User: The target is an AraC family transcriptional regulator from Flavobacteriales, and the binder is an antibody Fv, numbered sequentially along each chain.
Target sequence: MHLTSKYLTTIIRKQTGKSILVWINEAVITQAKSLLKTTNLSVMEIADVLNFAESSLFCRFFKRYTSMTPSAYRGN
Starting design, heavy and light chains: VH: EVKLEESGGGLVQPGGSMKLSCATSGFNFDNFWMDWVRQSPEKGLEWVAEILNKKDGSATYYAESVKGRFTISRDDSKRRVYLQMNTLRAEDTGIYYCTGEPDNYAYLAYWGQGTLVTVSA VL: DVVMTQTPLSLPVSLGNQASISCRSSQSLLTSDGSSSLHWYLQKPGQSPKLLIYKASNRASGVPDRFSGSGSGTDFTLKISRVEAEDLGVYFCSQWLEDTATFGSGTKLEIK
Are the structures and binding results here measured?

Advisor: No. Every structure and every binding outcome we discuss is computed by a model; none comes from an experiment.

User: Take heavy D56N first. Heavy Asp56 sits in CDR-H2, where its side chain hydrogen-bonds to the target's Ser71, including that residue's backbone. If the working design acquires this substitution, which way would binding move?

Advisor: Downward, most likely, so the prediction favors keeping Asp56. The model cannot place Asn56 with confidence, so there are no new contacts to compare. Asn is nearly the same size as Asp but uncharged, so the lost negative charge may be what hurts.

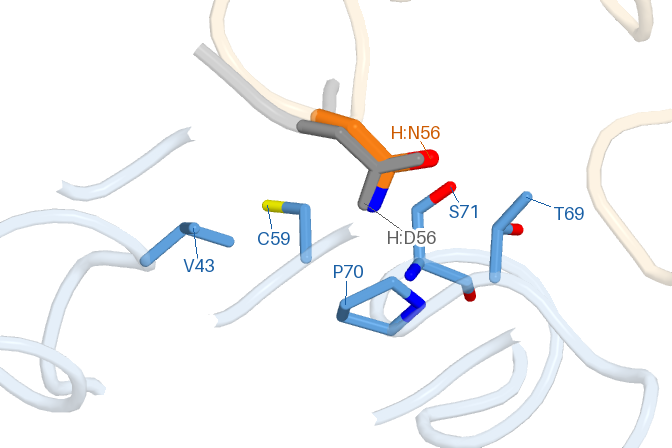
Heavy D56N laid onto the earlier design's pose, near target residues Pro70 and Ser71, with the old side chain gray, the new one orange and the target blue. In every panel, a dashed line is a polar contact in that particular model; the discussion ignores those that don't recur across predictions.

User: Should heavy E50Q go into an affinity-maturation round? Glu50, also in CDR-H2, forms a salt bridge with the target's Arg60.

Advisor: Optional; predicted binding seems unaffected, and the working design keeps Glu50. Gln50 gives up the charge but still hydrogen-bonds to Arg60. That remaining polar contact is probably enough to hold binding level.

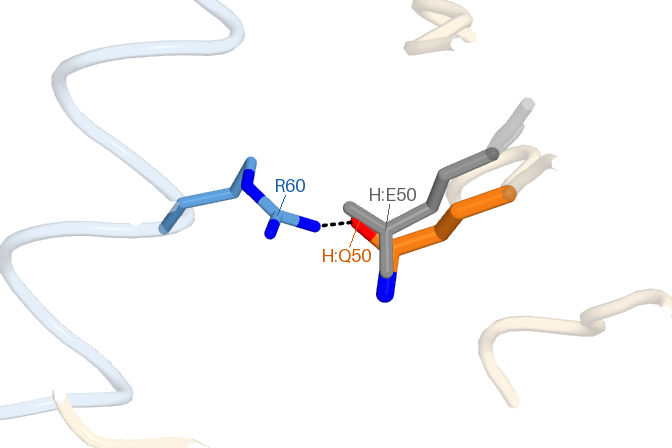
Close-up of heavy E50Q beside the target's Arg60.

User: Next is a double variant, heavy E101Y / light T31D. Heavy Glu101, in CDR-H3, lies against the target's Lys63 and forms a salt bridge with it. Light Thr31, in CDR-L1, rests on the target's Tyr65. Is the pair predicted to improve on the working design?

Advisor: No, it is a large step backward in the predictions, and neither substitution is kept. Neither new side chain gets a reliable position. Tyr101 cannot replace the acid's charge opposite Lys63, which may contribute, but the two changes came together and the loss can't be divided between them.

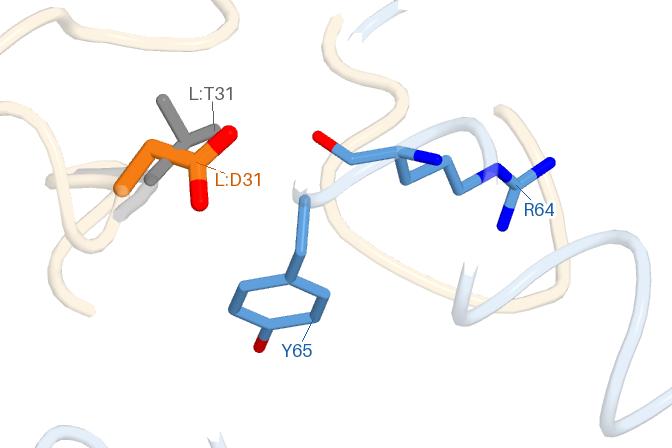
Light T31D, from the double variant, laid onto the earlier design's pose near target residues Arg64 and Tyr65.

User: What's the verdict on heavy E101Q alone? Glu101 still has its salt bridge to the target's Lys63.

Advisor: Favourable: binding is predicted to improve, and Gln101 joins the working design. Gln101 swaps the salt bridge for a hydrogen bond to Lys63. Elsewhere, two hydrogen bonds to the target's Ser67 disappear, one from the backbone of heavy Tyr105 and one from light Lys55. The contact list gets shorter, so it doesn't explain the gain. What it does show is that a neutral polar side chain can serve Lys63 here.

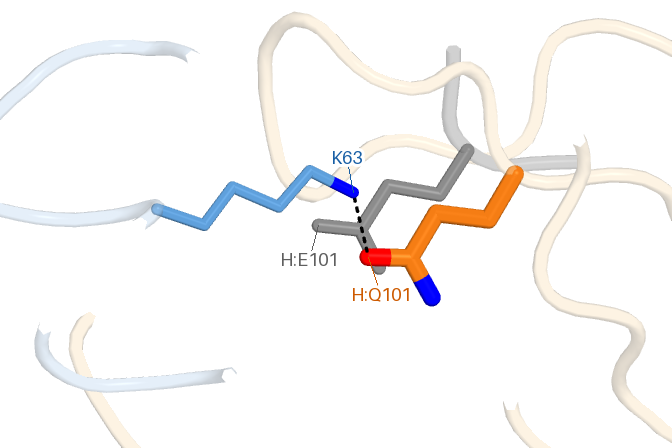
Close-up of heavy E101Q at the target's Lys63.

User: Can the heavy A106Y variant out-bind the working design? Ala106 is in CDR-H3 and makes only slight contact with the target's Lys63.

Advisor: No, it is predicted to fall short, and Ala106 stays. Tyr106 does reach more of the target, lying against both Lys63 and Arg64. The added contact evidently doesn't pay for itself in the model; a side chain this bulky may simply be too large for the spot.

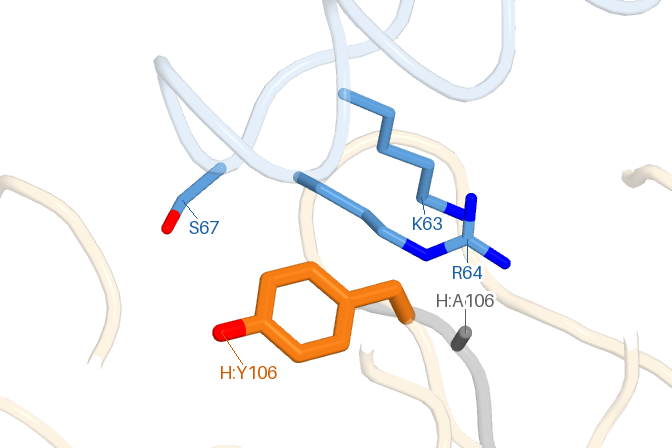
Close-up of heavy A106Y near target residues Lys63, Arg64 and Ser67.

User: Now heavy Y105W. The backbone of Tyr105, in CDR-H3, hydrogen-bonds to the target's Lys63. Which direction would binding move with Trp there?

Advisor: Downward, most likely, so Tyr105 remains. Trp105 keeps the backbone hydrogen bond and adds contact with the target's Ser67, but heavy Asp56 loses its packing against Ser71. The larger ring may disturb the fit around it, though that is an inference.

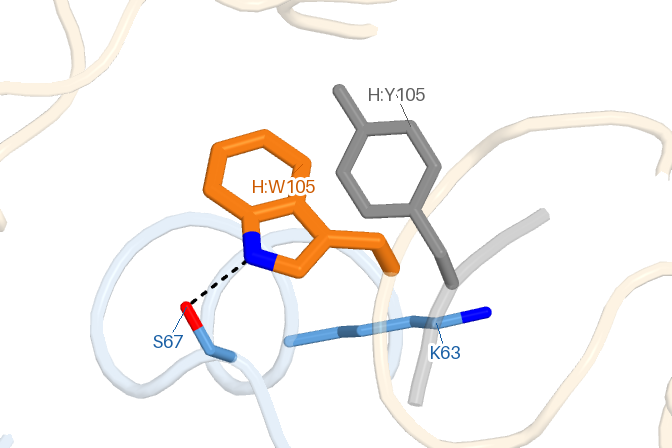
Close-up of heavy Y105W with target residues Lys63 and Ser67.

User: Another pair: heavy G57Y / light S32R. Heavy Gly57, in CDR-H2, just grazes the target's Met44. Light Ser32, in CDR-L1, lies against the target's Tyr65. Should these go into a maturation round?

Advisor: No; together they seem to undermine binding badly in the predictions, and both are dropped. The model settles neither new side chain. Each substitution puts a large residue where a small one sat, so crowding is plausible, but nothing here shows which one does the damage.

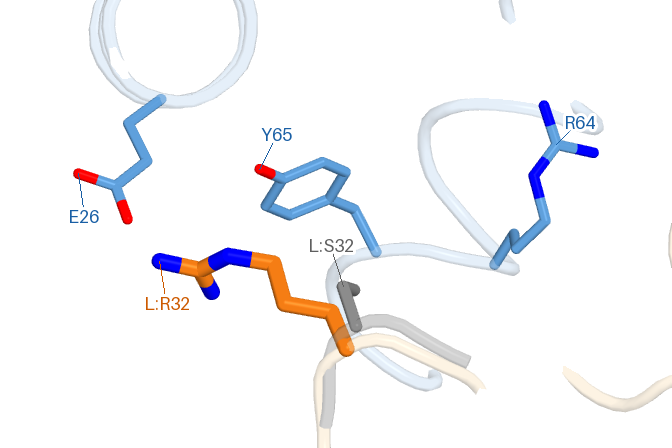
Light S32R, from the double variant, laid onto the earlier design's pose near target residues Arg64 and Tyr65.

User: Is light D99T predicted to be an improvement on the working design? Asp99 is in CDR-L3, and its backbone hydrogen-bonds to the target's Arg60.

Advisor: No, a step backward by prediction; Asp99 stays. Thr99 lies against Arg60 without that hydrogen bond, while light Leu97 gains contact with the target's Arg64. Thr also removes a negative charge from a neighborhood rich in arginine, which is a likely reason for the loss.

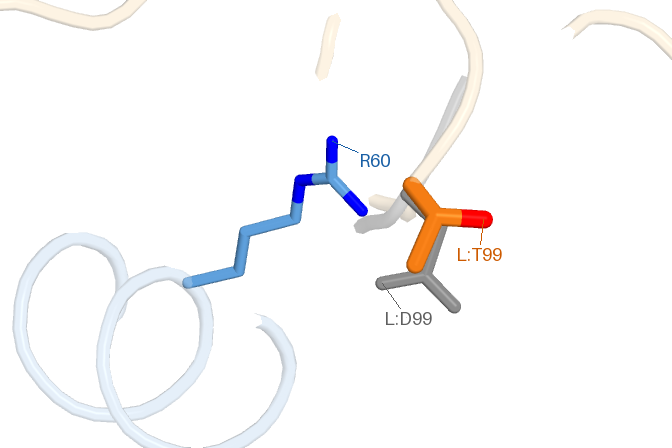
Close-up of light D99T at the target's Arg60, with the old binder laid onto the new pose.

User: What's the verdict on light L97V? Leu97, in CDR-L3, has only marginal contact with the target's Arg64.

Advisor: Neutral. Predicted binding is unchanged, so Leu97 is retained. The backbone of Val97 now hydrogen-bonds to Arg64, yet this brings no visible benefit. Both side chains are greasy and similar in size, so a small effect is unsurprising.

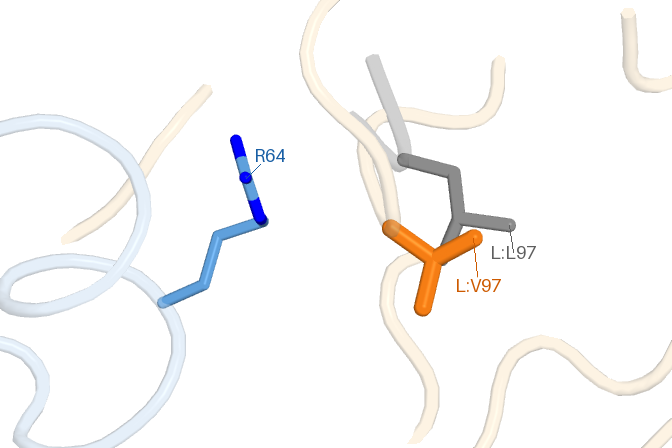
Close-up of light L97V near the target's Arg64.

User: Consider heavy P102R / light E98Q. The backbone of heavy Pro102, in CDR-H3, hydrogen-bonds to the target's Lys63. Light Glu98, in CDR-L3, lightly contacts Arg60 and Arg64 on the target. Can this variant out-bind the working design?

Advisor: No, it is expected to fall short, and neither substitution is carried forward. Arg102 keeps the backbone hydrogen bond, and Gln98 retains just a light contact with Arg64. Both substitutions make the binder more positive against a basic surface, which may count against them, but their shares can't be separated.

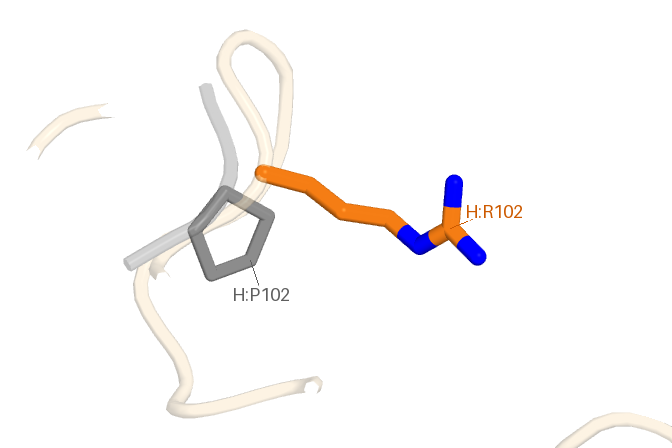
Close-up of heavy P102R, from the double variant, with no target residue near enough to be drawn.

User: Back to heavy Asp56, now as D56R. The Asp side chain hydrogen-bonds to the target's Ser71 and its backbone, and also lies against Pro70. Which direction would binding move?

Advisor: Sharply downward, most likely, so Asp56 stays. Arg56 has no dependable modelled position. It is much larger than Asp and reverses the charge. Since D56N, which only removes the charge, is also predicted to be worse, the acid itself seems to matter here.

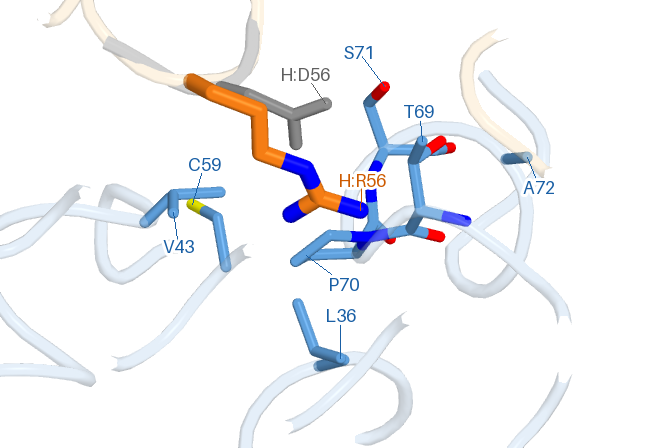
Heavy D56R laid onto the earlier design's pose, near target residues Pro70 and Ser71.

User: Should light D99V go into the maturation round? Asp99 still offers its backbone hydrogen bond to the target's Arg60.

Advisor: No; it seems to undermine binding in the model, so Asp99 is kept. Val99 preserves the backbone hydrogen bond and even packs against Arg60. With those contacts intact, the missing negative charge is again the likeliest reason, in line with D99T.

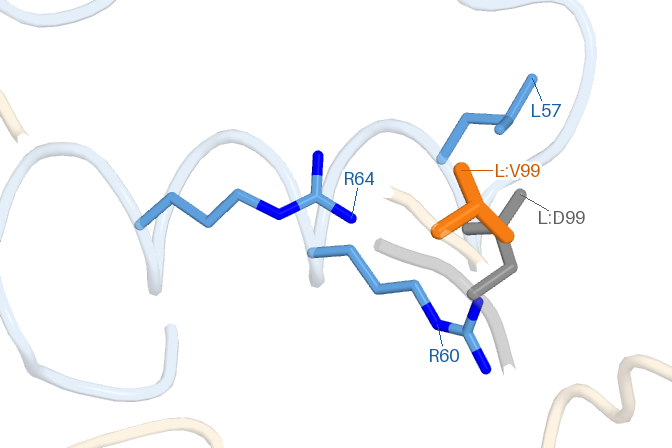
Close-up of light D99V near target residues Leu57, Arg60 and Arg64.

User: Next, heavy D103A / light K55Y. Heavy Asp103, in CDR-H3, pairs backbone to backbone with the target's Thr69 and also lies against Thr69 and Ala72. Light Lys55, in CDR-L2, has a faint contact with the target's Ser67. Is this predicted to be an improvement?

Advisor: No, a large step backward, and the working design stays as it is. Neither Ala103 nor Tyr55 is placed with confidence, so the contacts can't explain the drop. Nor can the blame be assigned to one chain.

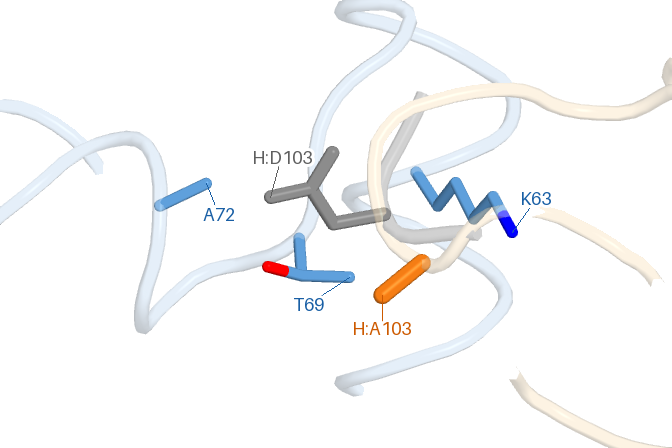
Close-up of heavy D103A, from the double variant, near target residues Lys63, Thr69 and Ala72.

User: What's the verdict on heavy P102S? Pro102 contributes a backbone hydrogen bond to the target's Lys63.

Advisor: Unfavourable, with weaker predicted binding; Pro102 stays. Ser102 keeps that hydrogen bond, and heavy Tyr105 regains its backbone pairing with the target's Ser67, while heavy Asp103 loses its packing on Thr69. Serine is more flexible than proline, so a looser loop may be the cost.

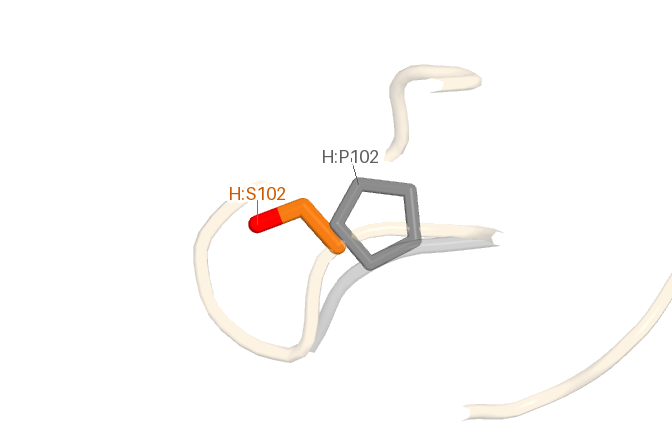
Close-up of heavy P102S, with no target residue near enough to be drawn.

User: Now heavy D103P / A106Q, both in CDR-H3. Asp103 pairs through its backbone with the target's Thr69 and lies against Thr69 and Ala72. Ala106 makes slight contact with Lys63. Can this variant out-bind the working design?

Advisor: Yes, by prediction it can, and both substitutions enter the working design. Pro103 keeps the backbone pairing and its contact with Thr69 but leaves Ala72. Gln106 still makes only slight contact with Lys63, and light Ser32 loses its packing on Tyr65. These contacts don't account for the gain, and the two substitutions must share the credit.

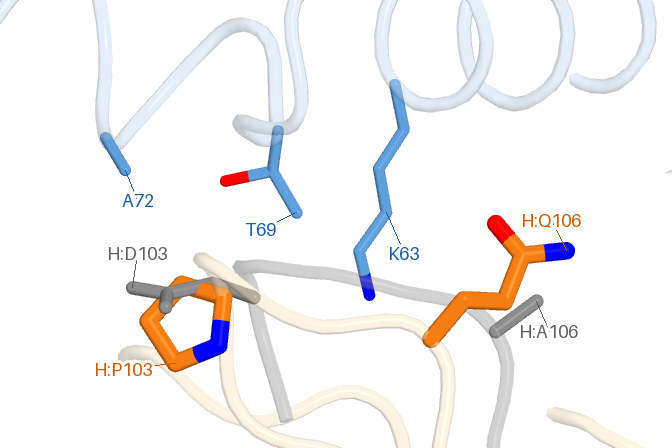
Close-up of heavy D103P / A106Q near target residues Lys63, Thr69 and Ala72.

User: Try heavy F32Y / Q106T. Phe32, in CDR-H1, has no steady contact with the target, and Gln106 only brushes Lys63. Which direction would binding move?

Advisor: Probably nowhere; the prediction stays flat, and Phe32 and Gln106 are kept. Tyr32 still finds no steady contact, while Thr106 sits more firmly against Lys63. That extra contact brings no clear gain, though the pairing could hide small opposing effects.

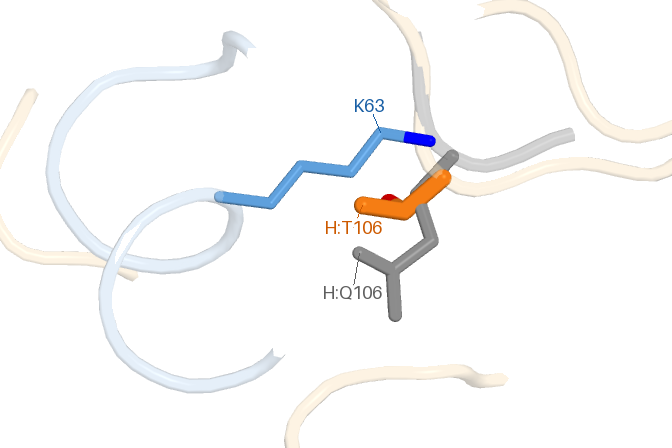
Close-up of heavy Q106T, from the double variant, at the target's Lys63.

User: Should heavy N104T go into the maturation round? Asn104 is in CDR-H3 and lightly contacts the target's Ser67 and Met68.

Advisor: Yes; it seems to boost binding in the predictions, and Thr104 joins the working design. Thr104 itself still makes only light contacts, now including Lys63. Its neighbors change more: heavy Tyr105 pairs by backbone with Ser67 and lies against it, and heavy Gln106 settles on Lys63, while Pro103 loses its packing on Thr69. The benefit may therefore come indirectly, through the rest of the loop.

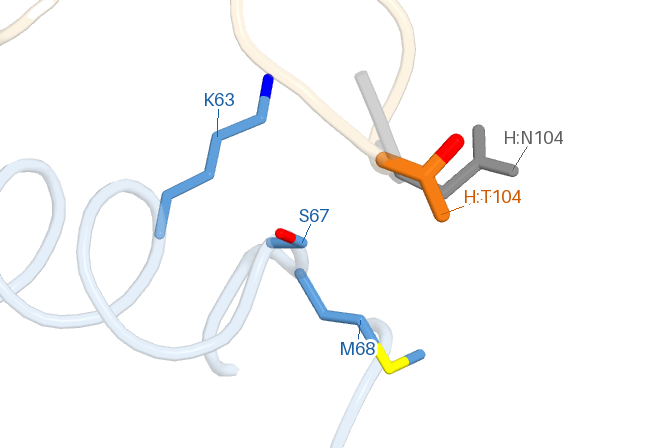
Close-up of heavy N104T near target residues Lys63, Ser67 and Met68.

User: And light L97K? Leu97 makes marginal contact with the target's Arg64. Is it predicted to be an improvement on the working design?

Advisor: No, roughly equal, so Leu97 stays. Lys97 touches Arg64 just as lightly. With so little contact before or after, a flat prediction makes sense.

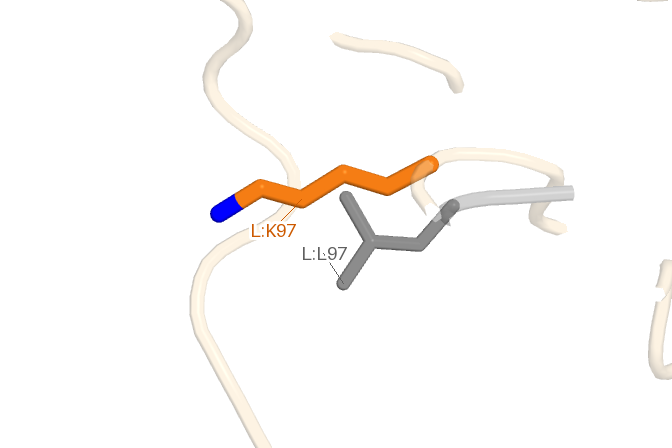
Close-up of light L97K, with no target residue near enough to be drawn.

User: Which design is best overall, then?

Advisor: The one carrying heavy E101Q, D103P, A106Q and N104T, with the light chain unchanged. It is predicted to bind far better than the start, though its modelled interface earns only moderate confidence.
Best design: VH: EVKLEESGGGLVQPGGSMKLSCATSGFNFDNFWMDWVRQSPEKGLEWVAEILNKKDGSATYYAESVKGRFTISRDDSKRRVYLQMNTLRAEDTGIYYCTGQPPTYQYLAYWGQGTLVTVSA VL: DVVMTQTPLSLPVSLGNQASISCRSSQSLLTSDGSSSLHWYLQKPGQSPKLLIYKASNRASGVPDRFSGSGSGTDFTLKISRVEAEDLGVYFCSQWLEDTATFGSGTKLEIK

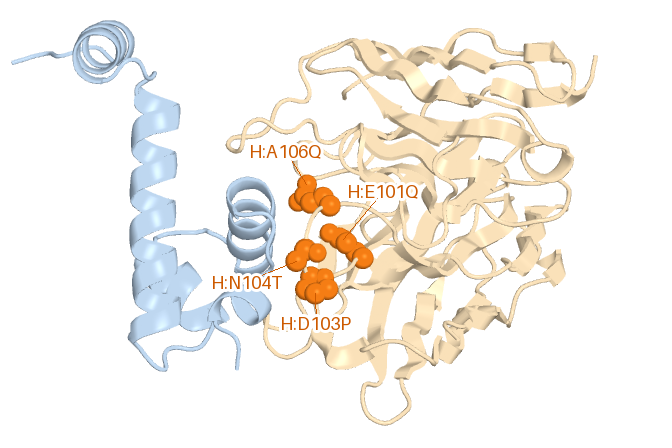
The whole final complex, with the target pale blue, the binder pale orange and the side chains that differ from the start shown as orange spheres.

User: So what does this target want from a binder?

Advisor: The predictions favor a binder that suits a basic patch, Arg60, Lys63 and Arg64, and also reaches the neighboring stretch from Ser67 to Ser71.

On the heavy chain, position 56 wants an acid: Asp56 bonds to Ser71, and both Asn and Arg are predicted to be worse. Position 50 needs a polar partner for Arg60, and Glu or Gln will do. At 101, facing Lys63, neutral Gln is favored over Glu, so more negative charge isn't always better. Trp33 spans Cys59, Arg60, Lys63 and Thr69 in the model, but no substitution tests it.

The rest of CDR-H3 seems to depend on loop shape as much as on side-chain contact. Pro102 is favored over Ser, Tyr105 over Trp, and Thr104 over Asn. Pro103 and Gln106 help as a pair, with their separate shares unknown. At 106, Tyr looks too bulky.

On the light chain, keep Asp99 near the arginines, since Thr and Val are both predicted to weaken binding. Position 97 is tolerant: Leu, Val and Lys come out about even.

Avoid removing the acids at heavy 56 and light 99, and be wary of large side chains at tight spots. The warnings about heavy 57 and light 31, 32, 55 and 98 are weaker, because those positions changed only alongside others. Above all, don't just count contacts: heavy A106Y gains some and is still predicted to lose, while heavy E101Q loses some and is predicted to win.